# Side-chain swaps in a minibinder against orotidine 5'-phosphate decarboxylase

The target, orotidine 5'-phosphate decarboxylase: MNAMGKKVFLDLKFHDIPNTVSRSAHAAAELGVFMFNVHTMGGLEMMKQAAQELAKASLKKNIKRPKLLGVTVLTSIDQDILRDEIGIQHRMATQVKHLVKLALDAGLDGVVASPQDIEMIRSRCGSGFLIVTPGIRPSWAPPDDQKRTMTPKQAIARGADYLVIGRSVTAQPSPIKALELILKEIEKAG

The starting 64-residue binder: QKIPFGIVVSKKGGLLLFVSDPKLLELYSKGDKKKLSEYLESKMDDKSLKTYLQLFEFIEKFNQ

The two are predicted to dock like this:
Amino acid sequence: MNAMGKKVFLDLKFHDIPNTVSRSAHAAAELGVFMFNVHTMGGLEMMKQAAQELAKASLKKNIKRPKLLGVTVLTSIDQDILRDEIGIQHRMATQVKHLVKLALDAGLDGVVASPQDIEMIRSRCGSGFLIVTPGIRPSWAPPDDQKRTMTPKQAIARGADYLVIGRSVTAQPSPIKALELILKEIEKAG
Amino acid sequence: QKIPFGIVVSKKGGLLLFVSDPKLLELYSKGDKKKLSEYLESKMDDKSLKTYLQLFEFIEKFNQ
Repeated sequence: MNAMGKKVFLDLKFHDIPNTVSRSAHAAAELGVFMFNVHTMGGLEMMKQAAQELAKASLKKNIKRPKLLGVTVLTSIDQDILRDEIGIQHRMATQVKHLVKLALDAGLDGVVASPQDIEMIRSRCGSGFLIVTPGIRPSWAPPDDQKRTMTPKQAIARGADYLVIGRSVTAQPSPIKALELILKEIEKAG
Repeated sequence: QKIPFGIVVSKKGGLLLFVSDPKLLELYSKGDKKKLSEYLESKMDDKSLKTYLQLFEFIEKFNQ
């Protein structure tokens, strides 16, 4: 097993009919990624089959099972897009709650969720359900076009388990120094 | 044609590489550094490549 593969979050957001996503989950297990994700909009059966195949393949390969996460509503989708283009008449918060419940019922390990959903998910799903949060921007990083960001410390305090950080690190003159600052911030929060 | 990349930081201070490119994952998993480097050079400008390689090396060392 490639040890480096164990330190990867594979963000491919698998979304297909159940058999196809099951094959993708099998491949992720063979690669030994740390965690990967599927779209909750693929429905209960797709997610259940992916979780079941992931467990089976990991046992057969005698490897630690990758974490399986559900993507709820993409951050690019606001209320107007959800209602008018996608055709869902629920408020965003209601839709996210429903999809989170679906992921939990399917046996997923957690969800990828925006910062504003962290507390709701933690309260409804318990401490063992993983919350992976993009939209994280340290206070010292320049603002970008994301309007609903949260600092690393804030997200951890509210219950996030993993923080996805992109341009706040990759766009810095010294990406390593930026990362070290984030690690120190998280250490203090813990 | 940029490869989306970033980092994942755990609440306990662990680090993961964020990968959204299945070809990158395939090459990475095979451990063929030459093919991986060639692929990255074909997909990234020089600044992005330097950033990615710096983060990649740091995360590898951090996780040893």

The site comprises target strands at K7–L10 and Y162–I165, nearby loops, and a helical surface including L179, I182 and L183. Binder strands around positions 7–9 and 15–19 pair with the target's backbone, while the binder's first and third helices lie alongside.

All structures and outcomes here are predictions, with no affinity measurements behind them. Each round makes swaps in the reference, the best design so far, which is initially the starting binder. Residues belong to the binder unless marked as the target's.

## 1. G13I and S20F

Loop residue G13 grazes target L183, and S20 hydrogen-bonds to target D11. For the G13I/S20F variant, predicted binding deteriorates. I13 meets target K7, F34 and Y162, but F20 loses the hydrogen bonds and K11 loses its backbone pairing with target D161. A branched side chain may distort the loop, although neither swap is isolated.

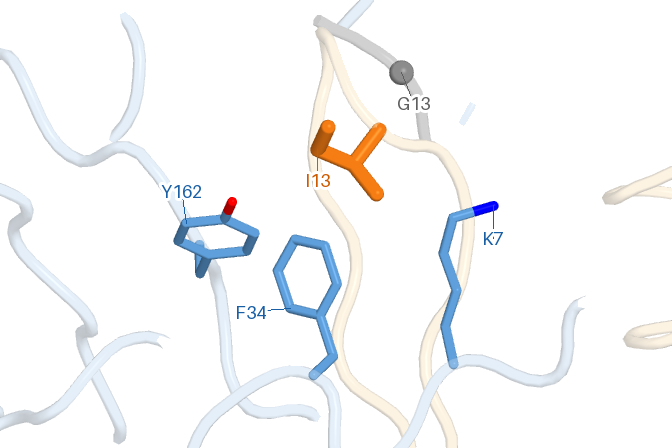
G13I beside target K7, F34 and Y162, with the old binder laid onto the new pose, the old side chain gray, the new orange and target residues blue. The close-ups each come from a single predicted structure, whose polar contacts are dashed; the text goes by what most predictions agree on, which may be fewer bonds.

## 2. I7F, L55M and N63Y

Strand residue I7 touches target V169 and L179; in the third helix, L55 touches target V169 and P175, and N63 target K7. With I7F, L55M and N63Y, the complex is expected to form less readily. F7 adds target I165, M55 shifts to target T170, and Y63 stays against target K7. The ring at 7 may be too bulky, or M55 a poorer fit.

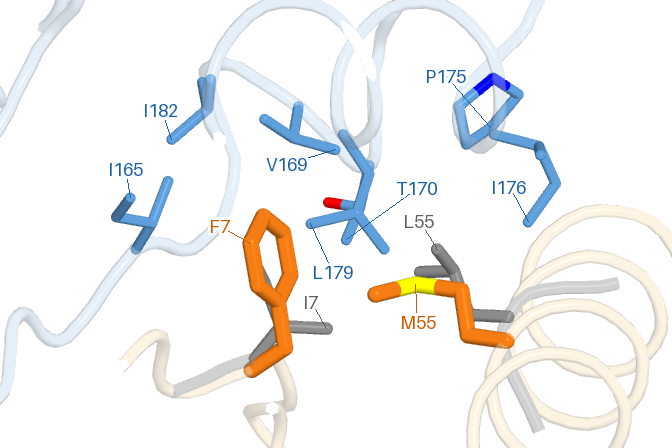
I7F and L55M with target I165, V169, T170, P175 and L179.

## 3. L15F, S20L and L55I

L15 rests against target L179 and L183, S20 bonds to target D11, and L55 meets target V169 and P175. Together, L15F, S20L and L55I are predicted to roughly preserve affinity, and are not retained. F15 keeps its partners, while I55 exchanges target V169 for T170. L20 merely touches target D11, suggesting that the serine's hydrogen bonds are dispensable.

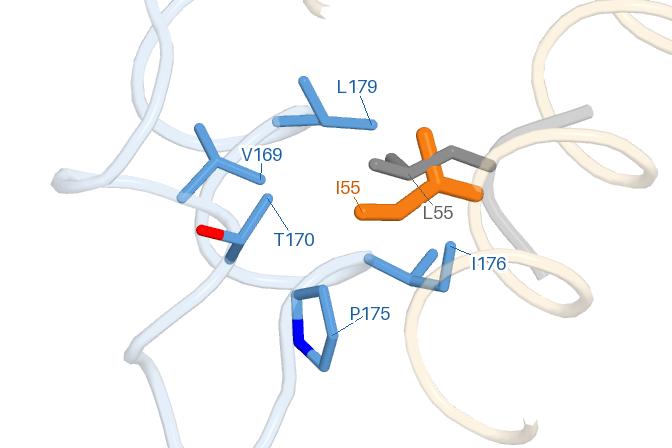
L55I with target V169, T170 and P175.

## 4. I7M and S29L

I7 pairs with the backbone of target I165 and touches target V169 and L179. S29, in the first helix, makes a backbone hydrogen bond to target N2. The binder bearing I7M and S29L is predicted to stick better and becomes the reference. M7 keeps the same contacts, while L29 reaches target L31. Covering that hydrophobic residue plausibly helps, though methionine's flexibility may also contribute.

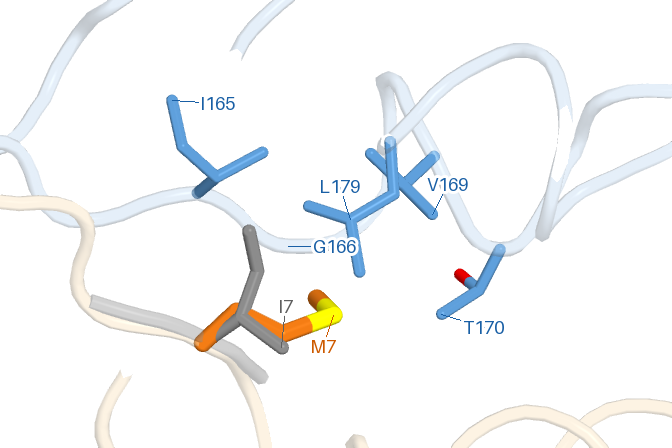
I7M with target I165, V169 and L179.

## 5. F18K, V19M and L25A

In the second strand, F18 touches target F9, D11 and V164, and V19 pairs with the backbone of target F9 and D11. Helix residue L25 contacts target V8 and L10. Given F18K, V19M and L25A, the binder is predicted to bind better, and all three are carried forward.

K18 keeps the ring's partners and adds a salt bridge to target D11. Lysine suits such mixed surroundings because its hydrocarbon stem can cover nonpolar groups while its tip meets the acid. M19 reaches target V8, perhaps using room freed by A25, which makes only faint contact. The credit cannot be divided among the swaps.

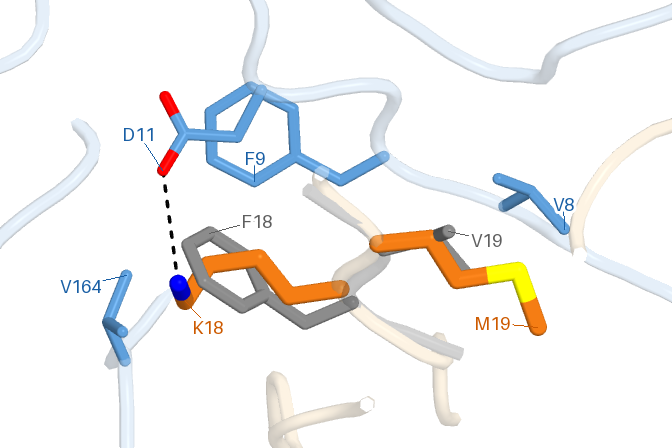
F18K and V19M with target V8, F9, D11 and V164.

## 6. M7V, G14E and E26S

M7 touches target L179, G14 brushes target K7, and E26 rests on target L31. Upon M7V, G14E and E26S, the modelled complex forms about as readily, so the reference stands. V7 contacts target I165, V169 and L179, E14 forms a salt bridge with target K7, and S26 largely withdraws. Methionine thus seems inessential at 7.

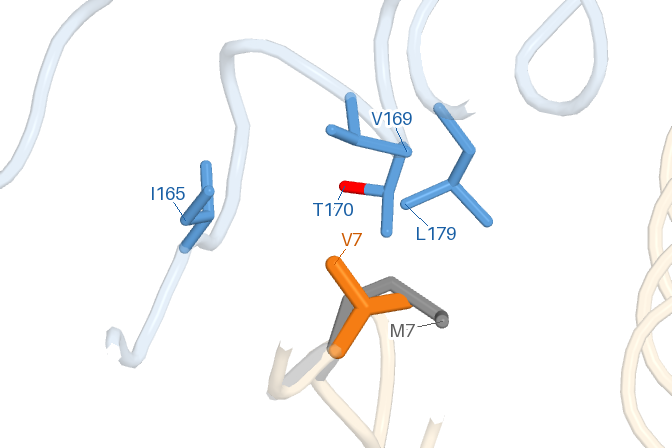
M7V with target I165, V169 and L179.

## 7. G6V and L17M

G6 lies just within reach of target I165, and L17 pairs with the backbone of target K7 and F9. For the G6V/L17M variant, computed binding weakens. V6 meets target G166 and M17 preserves the pairing, while I3 loses target T170 and V9 loses target I182. These shifts do not clearly explain the decline.

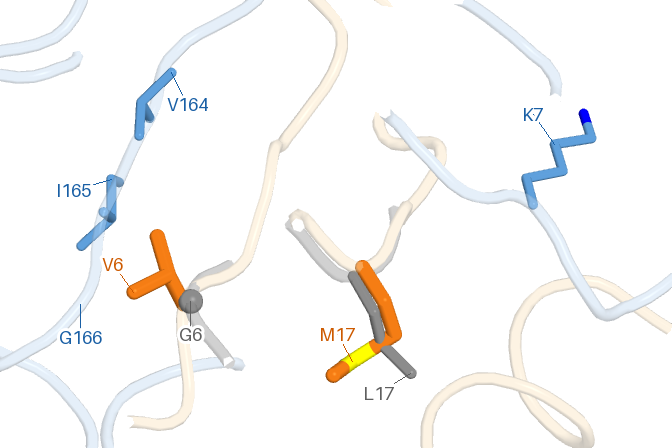
L17M and G6V with target K7, I165 and G166.

## 8. G6D and V9I

G6 skims target I165, while V9 pairs with target L163 and also touches target I165 and I182. If the binder undergoes G6D and V9I, the complex is expected to form about as readily, and neither is kept. D6 meets target G166, so glycine appears replaceable. I9 retains the pairing and contacts target L179, I182 and I186, apparently exchanging one hydrophobic fit for another.

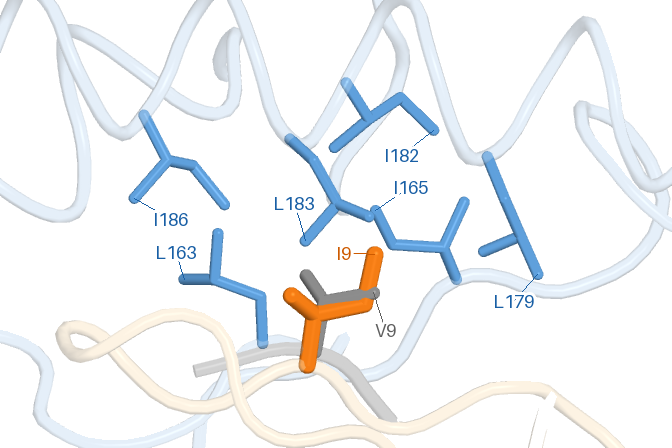
V9I with target L163, L179, I182 and I186.

## 9. G6D, V9I and G14E

The previous pair is joined by a swap at G14, which scarcely contacts target K7. G6D, V9I and G14E are predicted to leave affinity near that of the reference. D6 and I9 sit as before, and E14 again bridges to target K7. That bridge brings no evident gain, perhaps because water competes for both charges.

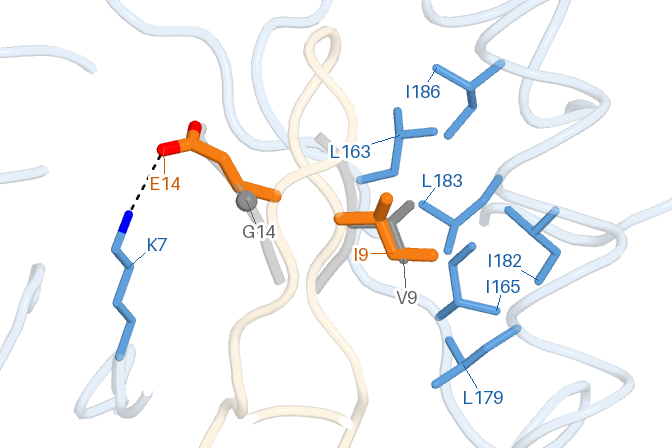
V9I and G14E with target K7, L163, L179, I182 and I186.

## 10. I59V and E60V

In the third helix, I59 lightly contacts target G5 and L179, and E60 lies against target G5 and K6. The binder bearing I59V and E60V is expected to stick less well. V59 has no lasting target contact, and V60 keeps only target K6. Losing an acid beside that lysine may matter, as may valine's low helix propensity.

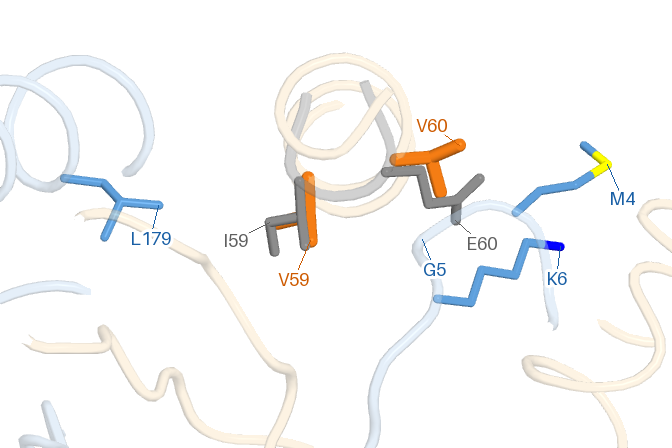
E60V and I59V with target G5, K6 and L179.

## 11. V9I and E60D

V9 contacts target L163, I165 and I182, and E60 contacts target G5 and K6. Given V9I and E60D, the binder is predicted to bind about as well, so the reference remains. I9 again reaches target L179 and I186, and D60 forms a salt bridge with target K6. Either acid seems acceptable at 60.

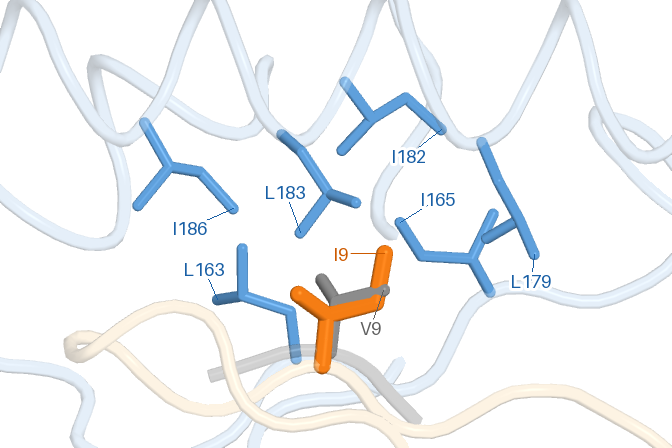
V9I with target L163, L179, I182 and I186.

## 12. K11Y, L16D and E60P

Loop residue K11 touches target E187 and bonds to target A189. L16 nestles among target K7, F34, M35 and Y162, and E60 meets target G5 and K6. Upon K11Y, L16D and E60P, the modelled complex forms far less readily.

D16 gains a salt bridge to target K7 but loses target M35 and Y162. Y11 moves to target I156, I186 and G190, while P60 keeps its neighbours. Placing a charge in a hydrophobic patch and a proline in a helix are both plausible causes.

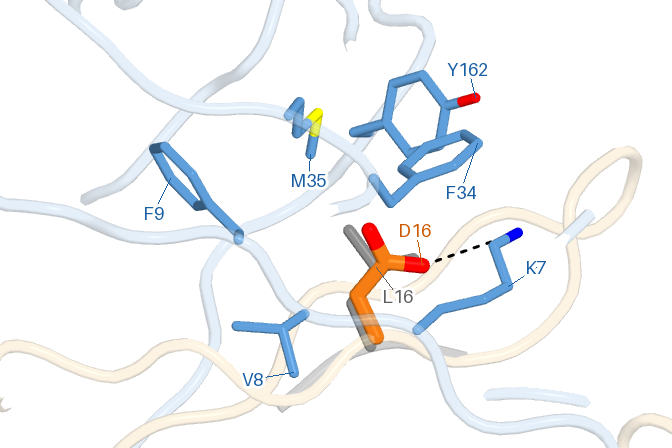
L16D with target K7, F34, M35 and Y162.

## 13. G13A and S20Q

G13 makes a backbone hydrogen bond to target K7, and S20 bonds to the backbone of target D11. For the G13A/S20Q variant, computed binding persists about unchanged, and the swaps are set aside. A13 keeps its bond and adds target F34 and Y162, while Q20 also bonds to target D11. The loop seems able to accommodate a methyl group.

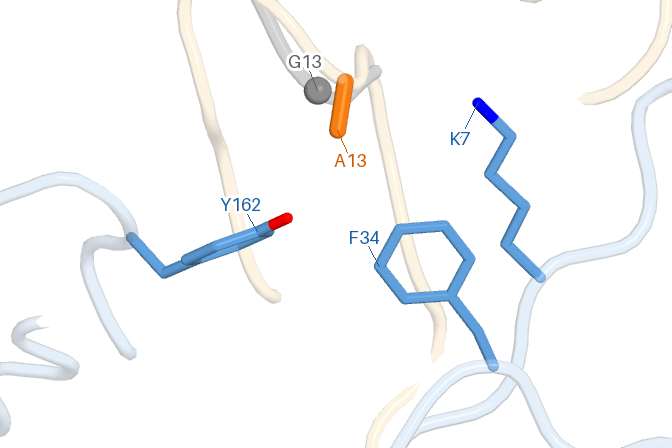
G13A with target K7, F34 and Y162.

## 14. G13A, P22S and G31L

G13 bonds to target K7, P22 in the first helix touches target L12, and loop residue G31 grazes target K6. With G13A, P22S and G31L, the complex is predicted to form less readily. A13 behaves as before, S22 nearly loses target L12, and the new leucine at 31 gains nothing. Since G13A was tolerated in round 13, suspicion falls on losing the proline's contact or the flexibility of G31.

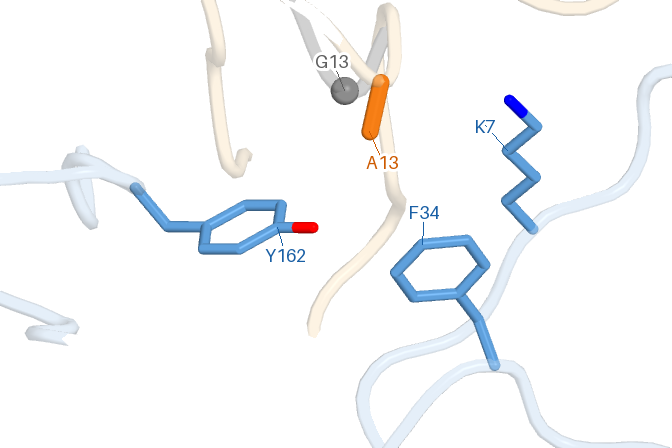
G13A with target K7, F34 and Y162.

## 15. K2E, E26T and Y52Q

K2 lies near the like-charged target R167, E26 touches target L31, and Y52 hydrogen-bonds to the backbone of target T170. Together, K2E, E26T and Y52Q are predicted to reduce affinity. T26 keeps its contact, but neither E2 nor Q52 holds a target partner. Reversing the charge yields no salt bridge, and losing the tyrosine's bond may be the cost.

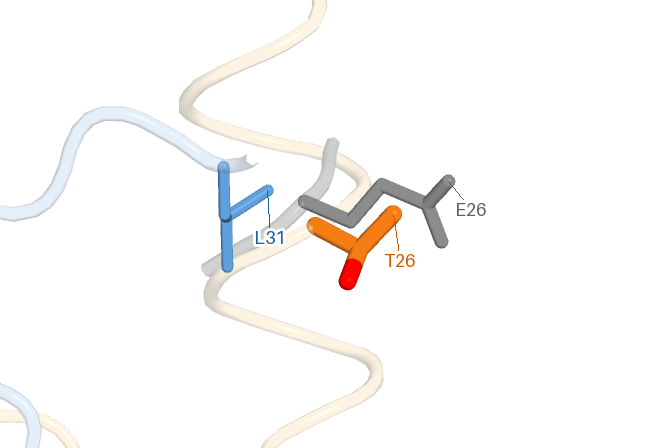
E26T with target L31.

## 16. V8I, L17M and A25S

V8 touches target F9 and Y162, L17 pairs with target K7 and F9, and A25 skims target V8, L10 and L31. The binder bearing V8I, L17M and A25S is expected to stick less well. I8 adds target V164, while M17 and S25 keep similar contacts. L17M recurs from the decline in round 7, which makes it suspect, but a hydroxyl at 25 may also suit its nonpolar surroundings poorly.

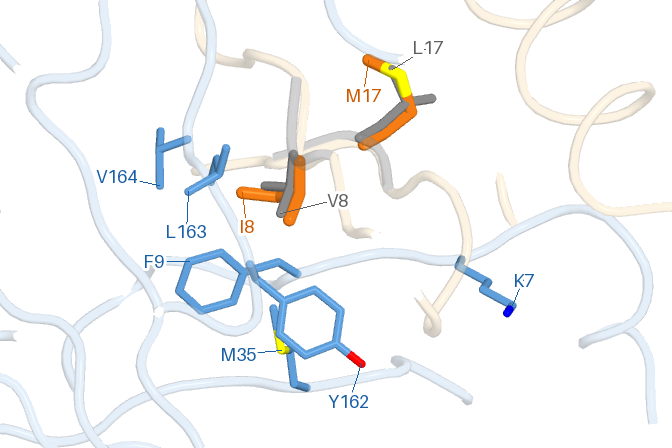
V8I and L17M with target K7, F9, Y162 and V164.

## 17. Y28Q and K30T

In the first helix, Y28 lies against target K6 and V8 and makes a backbone hydrogen bond to the former. K30 has no persistent target contact. Given Y28Q and K30T, the binder is predicted to bind worse. Q28 only brushes target K6, and T30 remains uninvolved, so loss of the aromatic surface is the likelier explanation.

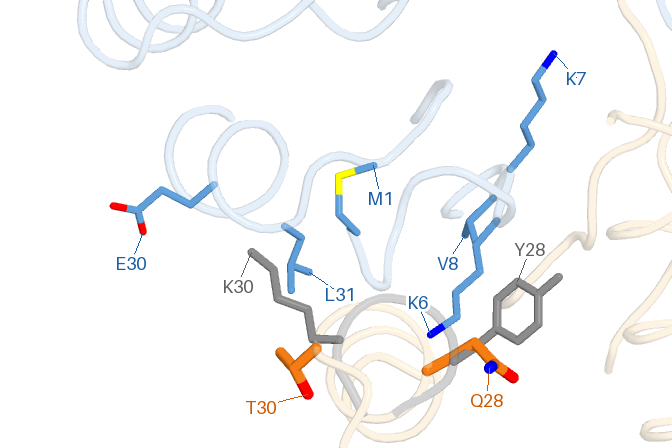
Y28Q and K30T with target K6, K7 and V8.

## What the target wants from a binder

The best design comes from round 5 and carries I7M, F18K, V19M, L25A and S29L. It is predicted to bind far better than the starting binder, with a confidently modelled interface.

Its sequence: QKIPFGMVVSKKGGLLLKMSDPKLAELYLKGDKKKLSEYLESKMDDKSLKTYLQLFEFIEKFNQ

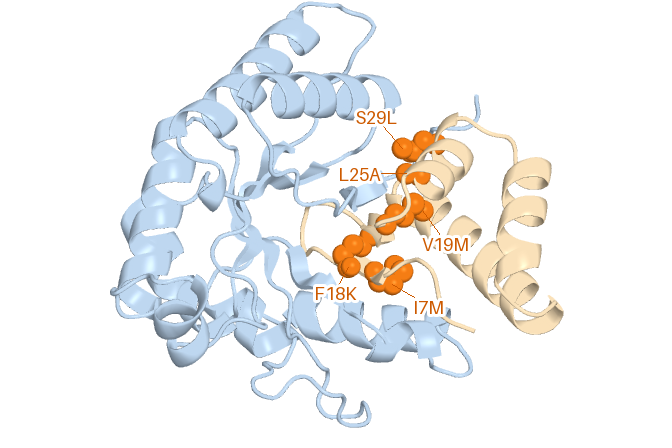
The final complex, with the target pale blue, the binder pale orange and side chains that differ from the start as orange spheres.

The predictions favor a binder anchored by backbone pairing, with positions 7 and 9 against target I165 and L163, and 17 and 19 against target K7, F9 and D11. Aliphatic side chains suit 7 and 9, and leucine is the safer choice at 17. Nonpolar residues at 15, 55 and 58 cover the target's helical surface, while L16 fills the patch at target F34, M35 and Y162.

Around target V8 and L31, the favored combination is M19, A25, Y28 and L29, with P22 against target L12. Lysine at 18 complements target D11, an acid at 60 suits target K6, and Y52 reaches target T170. Position 20 tolerates serine, leucine or glutamine.

The models argue against large side chains at 13, a ring at 7, a charge at 16, and valine or proline at 60, although each was tested only alongside other swaps. An added salt bridge, such as that from position 14, does not by itself ensure better predicted binding.